Engineer: The target is an ester cyclase from Lewinellaceae: MKSLFILSALFAALSFSTLQAQEKDAGKIVTHYFAWVDAGNLDAVGELLTDDFTVSAPFSPSVTINKMGWKGVGESFKTAFPDMHHEIVDWFASGNKVAVRGVFTGTNTGSMMGNPPSNNKSEVPLTAIFELDGKGKIRSLDIKFDMKNFEAQLMAAPDAGKTNN

The starting design is an 80-residue minibinder: EEESDLSSQVFFLKLIVQGLVRELEDSKDLSALKDARKQLKKMLEEFKKENHPEYDELIEMLEDMLDMLDEKIEEAEKKN

In silico complex, binder last:
């Protein structure tokens, strides 16, 4: 009877300690993810993603992008916005999920879709849900932001007809 | 209003697909090329299934890019 009681208490203590470690690791994982994305270090980003990683784009729930595609998107964004930054405003974790509230900033000083830079600055609030695999990697990502607002910031133009920049 | 929202979604989808293919255009990594082809085929199937006129340009872009990837994969396999 006392041996079973001690074993049950030890199991509960180990389970609680494991949960706290997972939550701390979750914060580090998402912090490193955004840091590597901002740096354009796609190899480091790829090391944080599982082989079966998918991202649900803000664009359509039926569209998912795999690990290789997401690394390519990251490179395209870093080319278009060399000074890009993802500021983490706050986050919390529950189970294997991490919810992030953040802000993307960047200036379009690089080529985008073969077009010359607009030199427009963007500041775009975002939310992201990360699903972790329990082994220190990201299995899936869901990012949401106001796409019309971002497009408007990208496409803002100086006064027509009188400016040569 | 809702069609304007979809138009913005399609705009960013085009940016993402073009960025992906441009990243892979100079790649000689056969595995990466095959993974990208698989991903683009899946996207194409989903957009064709939606059958929305706003996707017509995106579908054409995806078909063209899949043709390019098929050629690159065939070239990479022949040289190995």
């Amino acid at each position: 009877m006392k041996s079973l009681f001690i074993l049950s208490a030890l199991f509960a203590a180990l389970s609680f300690s494991t949960l706290q470690a997972q939550e701390k690791d979750a914060g580090k994982i998402v912090t490193h993810y955004f840091a590597w994305v901002d740096a354009g270090n796609l190899d480091a980003v790829g090391e944080l993603l599982t082989d079966d990683f998918t991202v649900s784009a803000p664009f359509s729930p039926s569209v998912t992008i795999n690990k290789m595609g997401w690394k390519g998107v990251g490179e395209s964004f870093k080319t278009a916005f060399p000074d890009m930054h993802h500021e983490i405003v706050d986050w919390f974790a529950s189970g294997n999920k991490v919810a992030v509230r953040g802000v993307f900033t960047g200036t379009n000083t690089g080529s985008m879709m073969g077009n010359p830079p607009s030199n427009n600055k963007s500041e775009v609030p975002l939310t992201a849900i990360f699903e972790l695999d329990g082994k220190g990697k990201i299995r899936s990502l869901d990012i949401k932001f106001d796409m019309k607002n971002f497009e408007a910031q990208l496409m803002a133009a100086p006064d027509a007809g009188k400016t040569n920049n | 209003e809702e069609e304007s929202d979809l138009s913005s979604q399609v705009f960013f989808l085009k940016l993402i697909v073009q960025g992906l293919v441009r990243e892979l255009e100079d790649s000689k990594d056969l595995s990466a090329l095959k993974d990208a082809r698989k991903q683009l085929k899946k996207m194409l199937e989903e957009f064709k299934k939606e059958n929305h006129p706003e996707y017509d340009e995106l579908i054409e872009m995806l078909e063209d890019m899949l043709d390019m990837l098929d050629e690159k994969i065939e070239e990479a396999e022949k040289k190995n």

Where does it sit?

Analyst: Its first helix lies across the target's Phe59, Val73, Met113 and Met147, with the target's Lys148 and Glu151 near one end and Met68 near the other. Its second helix meets the target's Val63, Thr64 and Met68. These structures and binding effects, however plausible, are computed rather than measured.

Engineer: In the binder, Glu1 has no steady contact, Phe11 rests on the target's Glu151 and Met155, and Glu46 grazes its Ser62. How do Glu1 to Gln, Phe11 to Met and Glu46 to Asp change affinity?

Analyst: They are predicted to raise it, and this mutant becomes the working design, the base for further mutations. Gln1 hydrogen-bonds to the target's Lys148, Met11 lies against its Glu151 and Leu154, and Asp46 meets its Pro61. The binder's Ser7, Phe12 and Phe47 also gain contacts. Flexible methionine may help the helix settle, but no mutation can be credited alone.

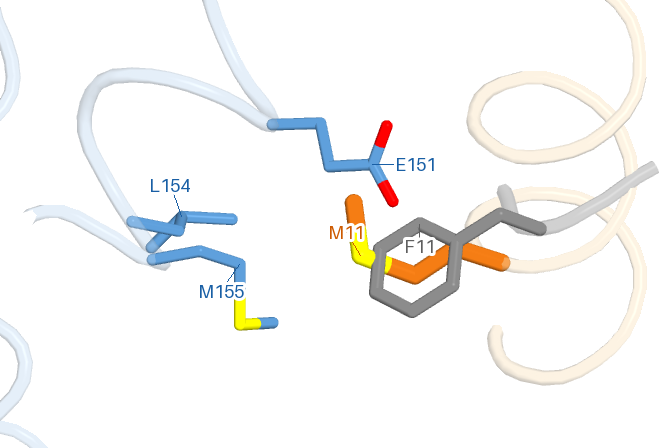
Phe11 to Met, with the old side chain gray, the new one orange, and the target's Glu151, Leu154 and Met155 blue. Here and below, any dashes link polar atoms that lie close in one sampled model; the discussion ignores those that don't recur across predictions.

Engineer: The binder's Phe12 nestles among the target's Phe59, Phe77, Phe145, Met147 and Phe150, while Leu24 touches the target's Met68. Do Phe12 to Met and Leu24 to Asp hurt binding?

Analyst: Yes, predicted binding falls sharply, and no reliable pose emerges. Removing a ring from an aromatic cluster and placing a charge against methionine could each be costly.

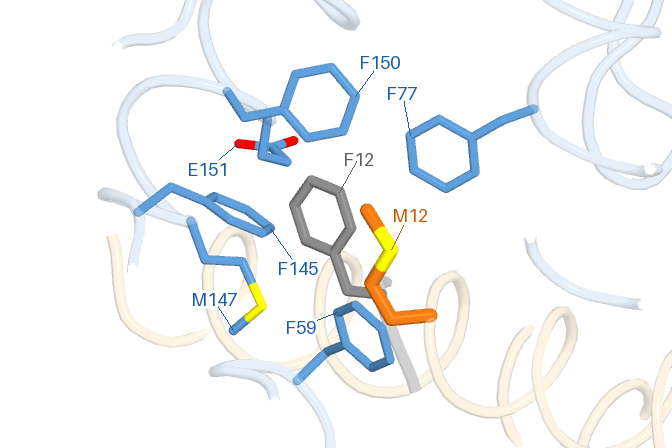
Phe12 to Met among the target's Phe59, Phe77, Phe145, Met147 and Phe150.

Engineer: Leu15 contacts the target's Phe77, Met112 and Met113, and the binder's Phe47 contacts the target's Pro61. Would a mutant with Leu15 to Ala and Phe47 to Met outcompete the working design?

Analyst: Plausibly not; they are modelled as evenly matched, so neither mutation is kept. Both side chains lose their packing, but Ala15's backbone hydrogen-bonds to the target's Ser76, and the binder's Gln18 to the backbone of the target's Met113, perhaps compensating.

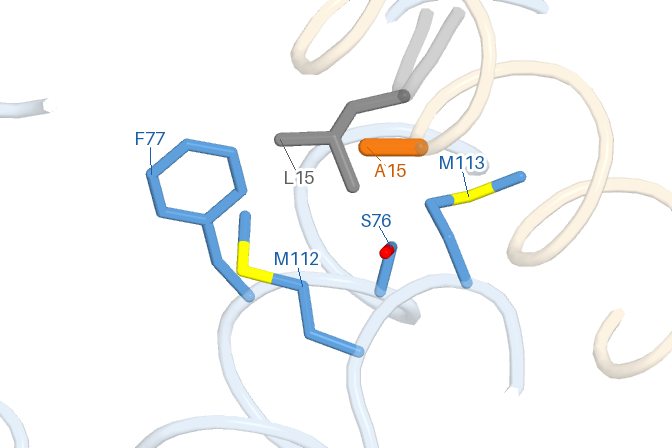
Leu15 to Ala beside the target's Ser76, Phe77, Met112 and Met113.

Engineer: Ser8 touches the target's Met147 and hydrogen-bonds to its Glu151; Leu13 meets its Phe59; Gly19 skims its Gly72, Val73 and Ser76. True or false: Ser8 to His, Leu13 to Met and Gly19 to Tyr make a weaker binder.

Analyst: True, it is predicted to be far weaker, with no dependable placement. Rings replacing small residues may crowd the interface.

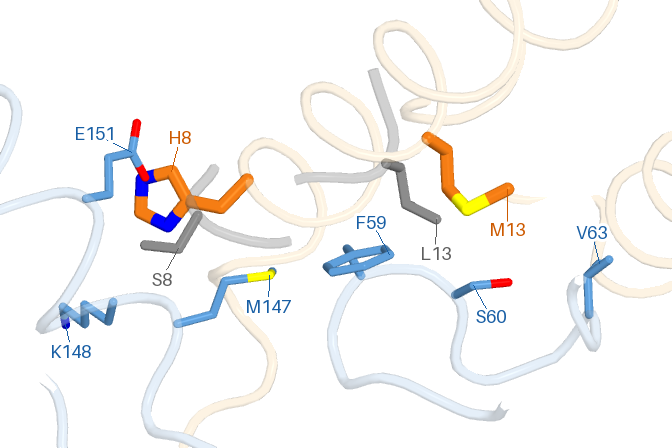
Ser8 to His and Leu13 to Met near the target's Phe59, Met147 and Glu151.

Engineer: Leu15 sits by the target's Phe77, Met112 and Met113, and the binder's Glu50 by the target's Pro61. Does the mutant with Leu15 to Phe and Glu50 to Arg bind less well?

Analyst: No, about as well in the predictions, and the working design stays. Phe15 keeps leucine's partners and adds the target's Ser76, while Arg50 only brushes its Ser60 and Ser62. Contacts lost by the binder's Ser7, Met11 and Phe12 may offset any gain.

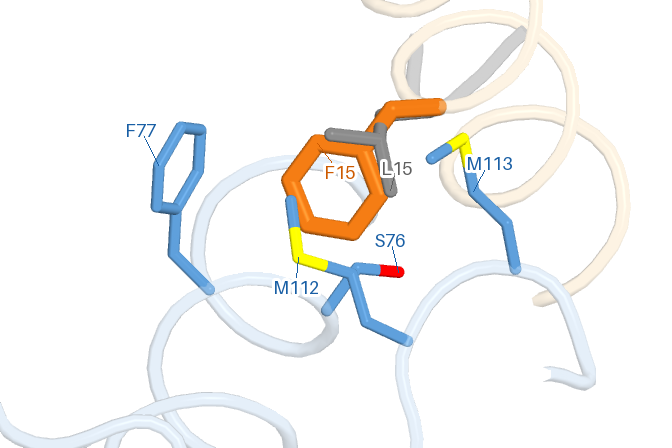
Leu15 to Phe beside the target's Ser76, Phe77, Met112 and Met113.

Engineer: Met11 touches the target's Glu151 and Leu154; Lys14 touches its Met113, and Glu50 its Pro61. How do Met11 to Asn, Lys14 to Arg and Glu50 to Leu change affinity?

Analyst: They are expected to lower it greatly. The pose is uncertain, but short, polar asparagine may be a poor substitute for methionine against the target's Leu154.

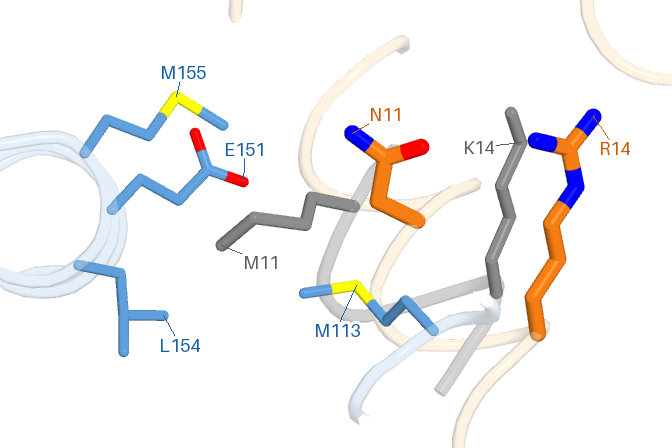
Met11 to Asn and Lys14 to Arg near the target's Met113, Glu151 and Leu154.

Engineer: The binder's Asp5 lightly contacts the target's Lys148, Ser27 has no steady partner, and Glu50 lies on the target's Pro61. Do Asp5 to Ser, Ser27 to Thr and Glu50 to Lys hurt binding?

Analyst: Yes, computed binding suffers, and the binder cannot be placed with confidence. Losing a negative charge near the target's Lys148 might contribute.

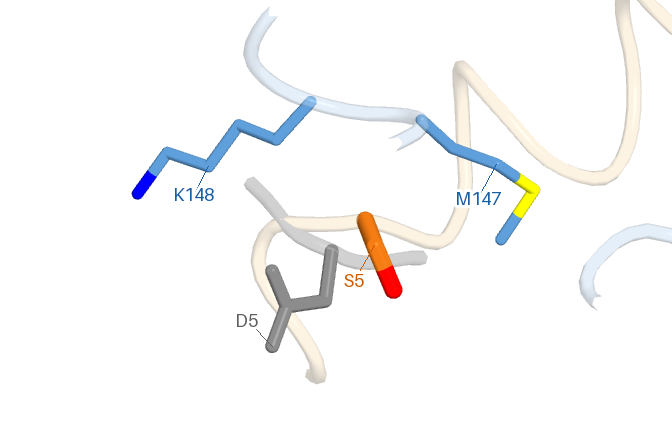
Asp5 to Ser beside the target's Met147 and Lys148.

Engineer: Leu15 occupies the target's Phe77, Met112 and Met113 patch, and the binder's Met43 covers the target's Val63. Would a mutant with Leu15 to Ile and Met43 to Ile outcompete the working design?

Analyst: No, it is predicted to lose. Isoleucine branches close to the backbone and lacks methionine's reach, possibly weakening contact with the target's Val63, but without a trustworthy pose the cause stays open.

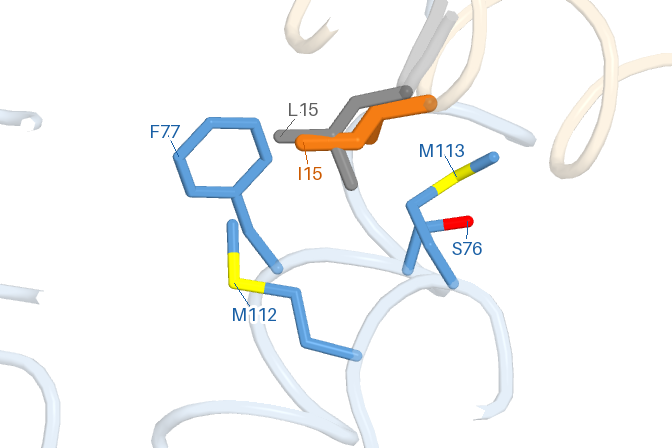
Leu15 to Ile beside the target's Ser76, Phe77, Met112 and Met113.

Engineer: Gln1 hydrogen-bonds to the target's Lys148, Leu13 meets its Phe59, and Gly19 faces its Gly72, Val73 and Ser76. True or false: Gln1 to Asn, Leu13 to Arg and Gly19 to His weaken binding.

Analyst: True, modelled binding becomes much weaker, with no settled pose. Arginine brings charge to a hydrophobic contact, and histidine may not fit where glycine does.

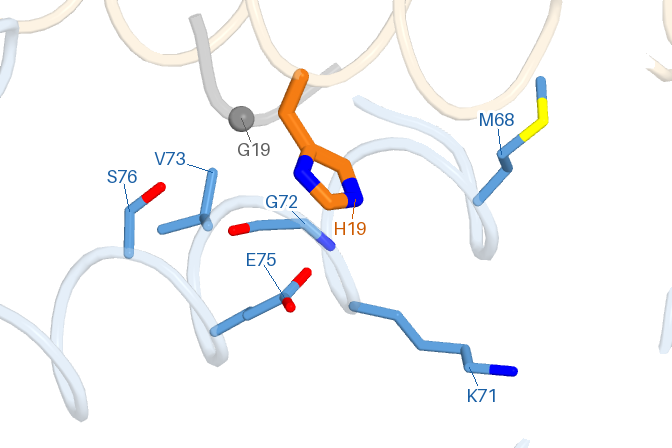
Gly19 to His facing the target's Gly72, Val73, Glu75 and Ser76.

Engineer: Ser7 hydrogen-bonds to the target's Glu151, and Glu50 touches its Pro61. Does the mutant with Ser7 to Asn and Glu50 to Trp bind less well?

Analyst: No, it is predicted to bind about equally, and is not carried forward. Trp50 spreads over the target's Ser60 and Pro61, while Asn7 hardly reaches its Glu151 and the binder's Gln39 loses a hydrogen bond. Gains and losses may cancel.

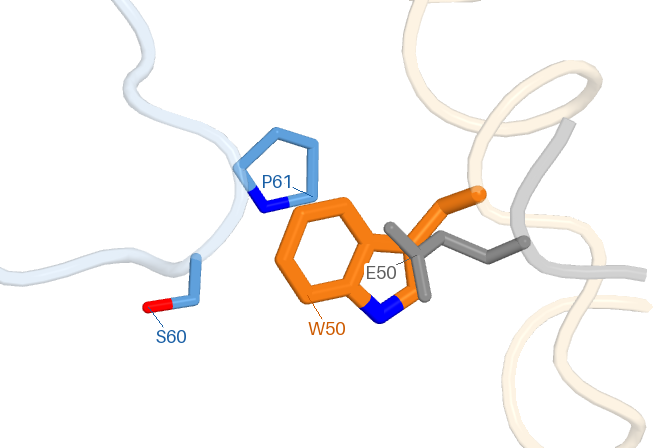
Glu50 to Trp beside the target's Ser60 and Pro61.

Engineer: Ser8 contacts the target's Met147 and Glu151, and the binder's Lys14 lies along the target's Met113. Would a mutant with Ser8 to Thr and Lys14 to Trp outcompete the working design?

Analyst: Plausibly not; the predictions put them level, so the working design stands. Thr8 keeps the hydrogen bond to the target's Glu151 and also touches its Lys148, while Trp14 only grazes its Met113. Retaining a small hydroxyl side chain probably makes the first swap mild.

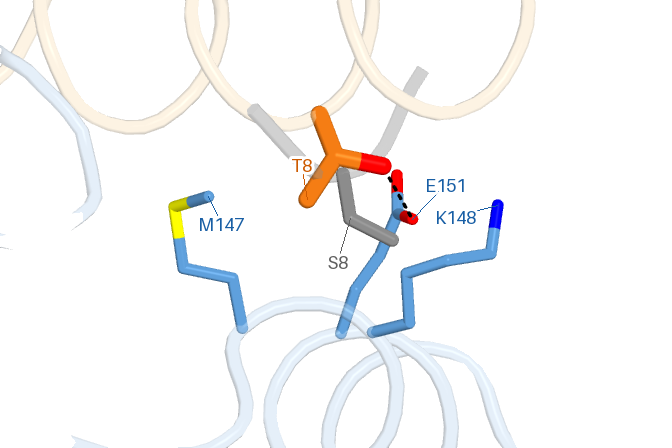
Ser8 to Thr beside the target's Met147, Lys148 and Glu151.

Engineer: Lys14 meets the target's Met113 and Glu50 its Pro61, while the binder's loop residue Ser27 makes no lasting contact. How do Lys14 to Trp, Ser27 to Gly and Glu50 to Ala change affinity?

Analyst: They lower predicted affinity and leave the pose in doubt. Since Trp14 is tolerated in the previous mutant, suspicion falls on a floppier loop or lost packing at position 50.

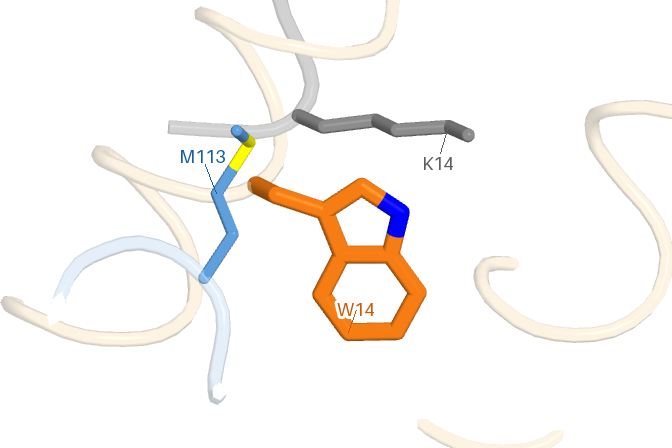
Lys14 to Trp beside the target's Met113.

Engineer: Arg22 hydrogen-bonds to the target's Ser76. Does Arg22 to Gln hurt binding?

Analyst: No, computed binding is essentially unchanged, and arginine stays. Gln22 merely brushes the target's Glu75 and Ser76, suggesting that the hydrogen bond contributes little.

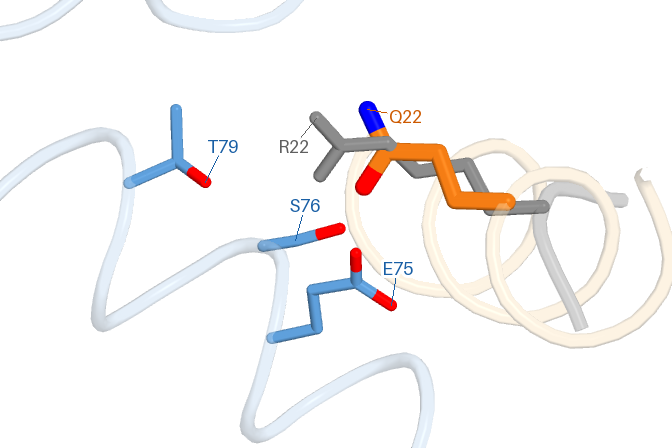
Arg22 to Gln near the target's Glu75, Ser76 and Thr79.

Engineer: Lys14 touches the target's Met113, and Leu20 covers its Met68 and Gly69. Does the mutant with Lys14 to Arg and Leu20 to Lys bind less well?

Analyst: Yes, less well by prediction, with no convincing pose. Burying lysine's charge against the target's Met68 is a plausible cost, though Arg14 may share the blame.

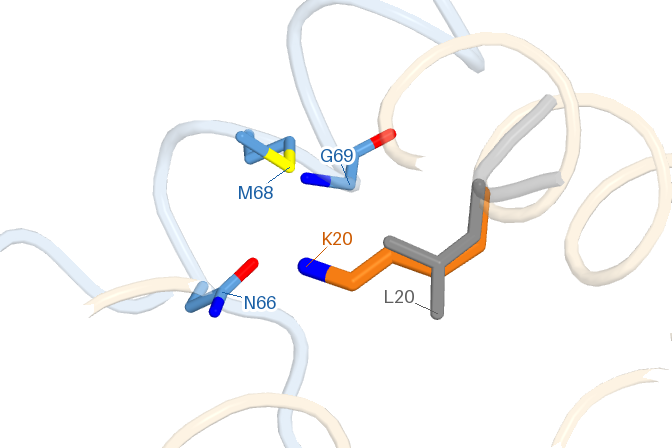
Leu20 to Lys, laid onto the working design's pose, near the target's Asn66, Met68 and Gly69.

Engineer: Ser8 hydrogen-bonds to the target's Glu151, Lys14 meets its Met113, and Glu23 lies on its Met68, Lys71 and Gly72, close to its Glu75. True or false: Ser8 to Glu, Lys14 to Glu and Glu23 to Gln weaken binding.

Analyst: True, it is expected to weaken. The new contacts are uncertain, but Glu8 would put a negative charge beside the target's Glu151, where repulsion seems likely.

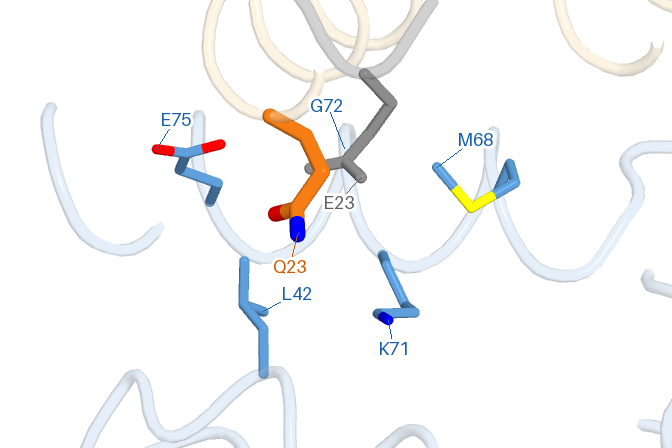
Glu23 to Gln near the target's Leu42, Met68, Lys71 and Glu75.

Engineer: Gly19 only just touches the target's Gly72, Val73 and Ser76. Would the Gly19 to Val mutant outcompete the working design?

Analyst: No, it is predicted to lose heavily, with no reliable pose. This mutation stands alone, and it agrees with the mutants containing Tyr19 and His19. The binder and target helices apparently approach too closely here to admit a bulky side chain.

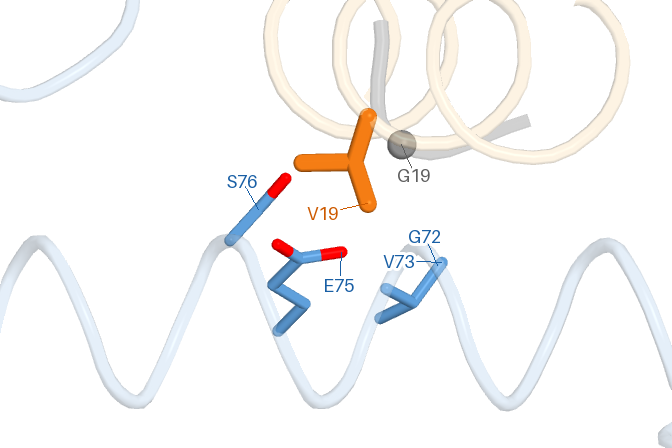
Gly19 to Val, laid onto the working design's pose, facing the target's Gly72, Val73, Glu75 and Ser76.

Engineer: Gln1 hydrogen-bonds to the target's Lys148, and Leu15 contacts its Phe77, Met112 and Met113. How do Gln1 to Ser and Leu15 to Ile change affinity?

Analyst: They raise predicted affinity, and this mutant becomes the working design. Ser1 scarcely reaches the target's Lys148, which the binder's Ser8 now touches, and Ile15 rests on the target's Phe77 and Met113. These contacts do not clearly explain the gain. Ile15 also appears in the losing mutant with Met43 to Ile, so the accompanying mutation seems to matter.

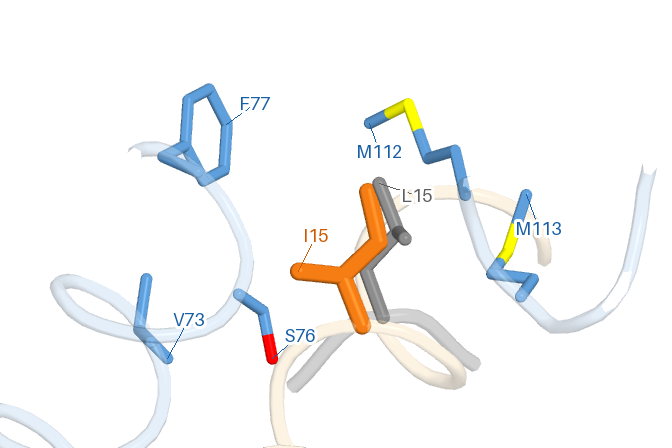
Leu15 to Ile beside the target's Val73, Ser76, Phe77, Met112 and Met113.

Engineer: Glu23 lies on the target's Met68, Lys71 and Gly72, near its Glu75. Does Glu23 to Leu hurt binding?

Analyst: No, it helps predicted binding greatly, and the mutation is kept. Leu23 fits against the target's Leu42, Met68, Lys71 and Glu75. It probably both relieves repulsion between the glutamates and covers hydrophobic surface. At the helix's other end, the binder's Ser4 gains hydrogen bonding to the target's Lys148, while the binder's Asp5 loses its salt bridge there.

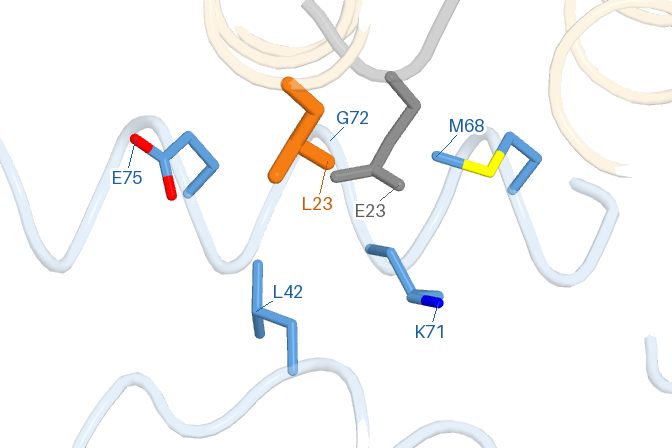
Glu23 to Leu near the target's Leu42, Met68, Lys71 and Glu75.

Engineer: Which design comes out best overall?

Analyst: The one carrying Glu1 to Ser, Phe11 to Met, Leu15 to Ile, Glu23 to Leu and Glu46 to Asp. Its interface is modelled confidently, and it is predicted to bind far better than the starting design.

Its sequence is: SEESDLSSQVMFLKIIVQGLVRLLEDSKDLSALKDARKQLKKMLEDFKKENHPEYDELIEMLEDMLDMLDEKIEEAEKKN

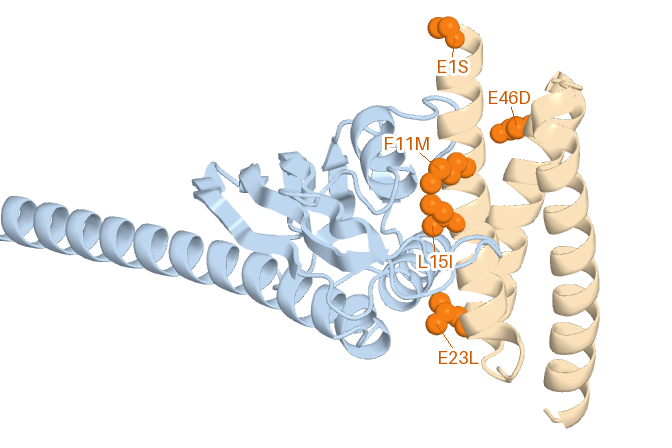
The final complex, with the target pale blue, the binder pale orange, and side chains that differ from the start as orange spheres.

Engineer: What does this target want from a binder?

Analyst: The predictions favor a helix with a largely hydrophobic face. The clearest lessons come from single mutations in the binder: keep glycine at 19, where the target's helix passes close, and prefer leucine to glutamate at 23, beside the target's Leu42, Met68 and Glu75.

Combined mutations suggest, less firmly, an aromatic ring at binder position 12 against the target's Phe59 and Met147, and hydrophobic side chains at 11 and 13, and at 20 and 24 over the target's Met68. Binder position 8 suits a small hydroxyl side chain that hydrogen-bonds to the target's Glu151. Position 15 accepts nonpolar residues of several sizes, with isoleucine in the best design, and position 22 tolerates glutamine. The second helix adds support through Asp35, Gln39 and Phe47 along the target's Val63 to Met68 stretch.

Above all, the predictions argue against bulk at binder position 19 and an acid at 23. More tentatively, they disfavor an acid at 8, a short polar residue at 11, and charges in place of the leucines at 13, 20 and 24.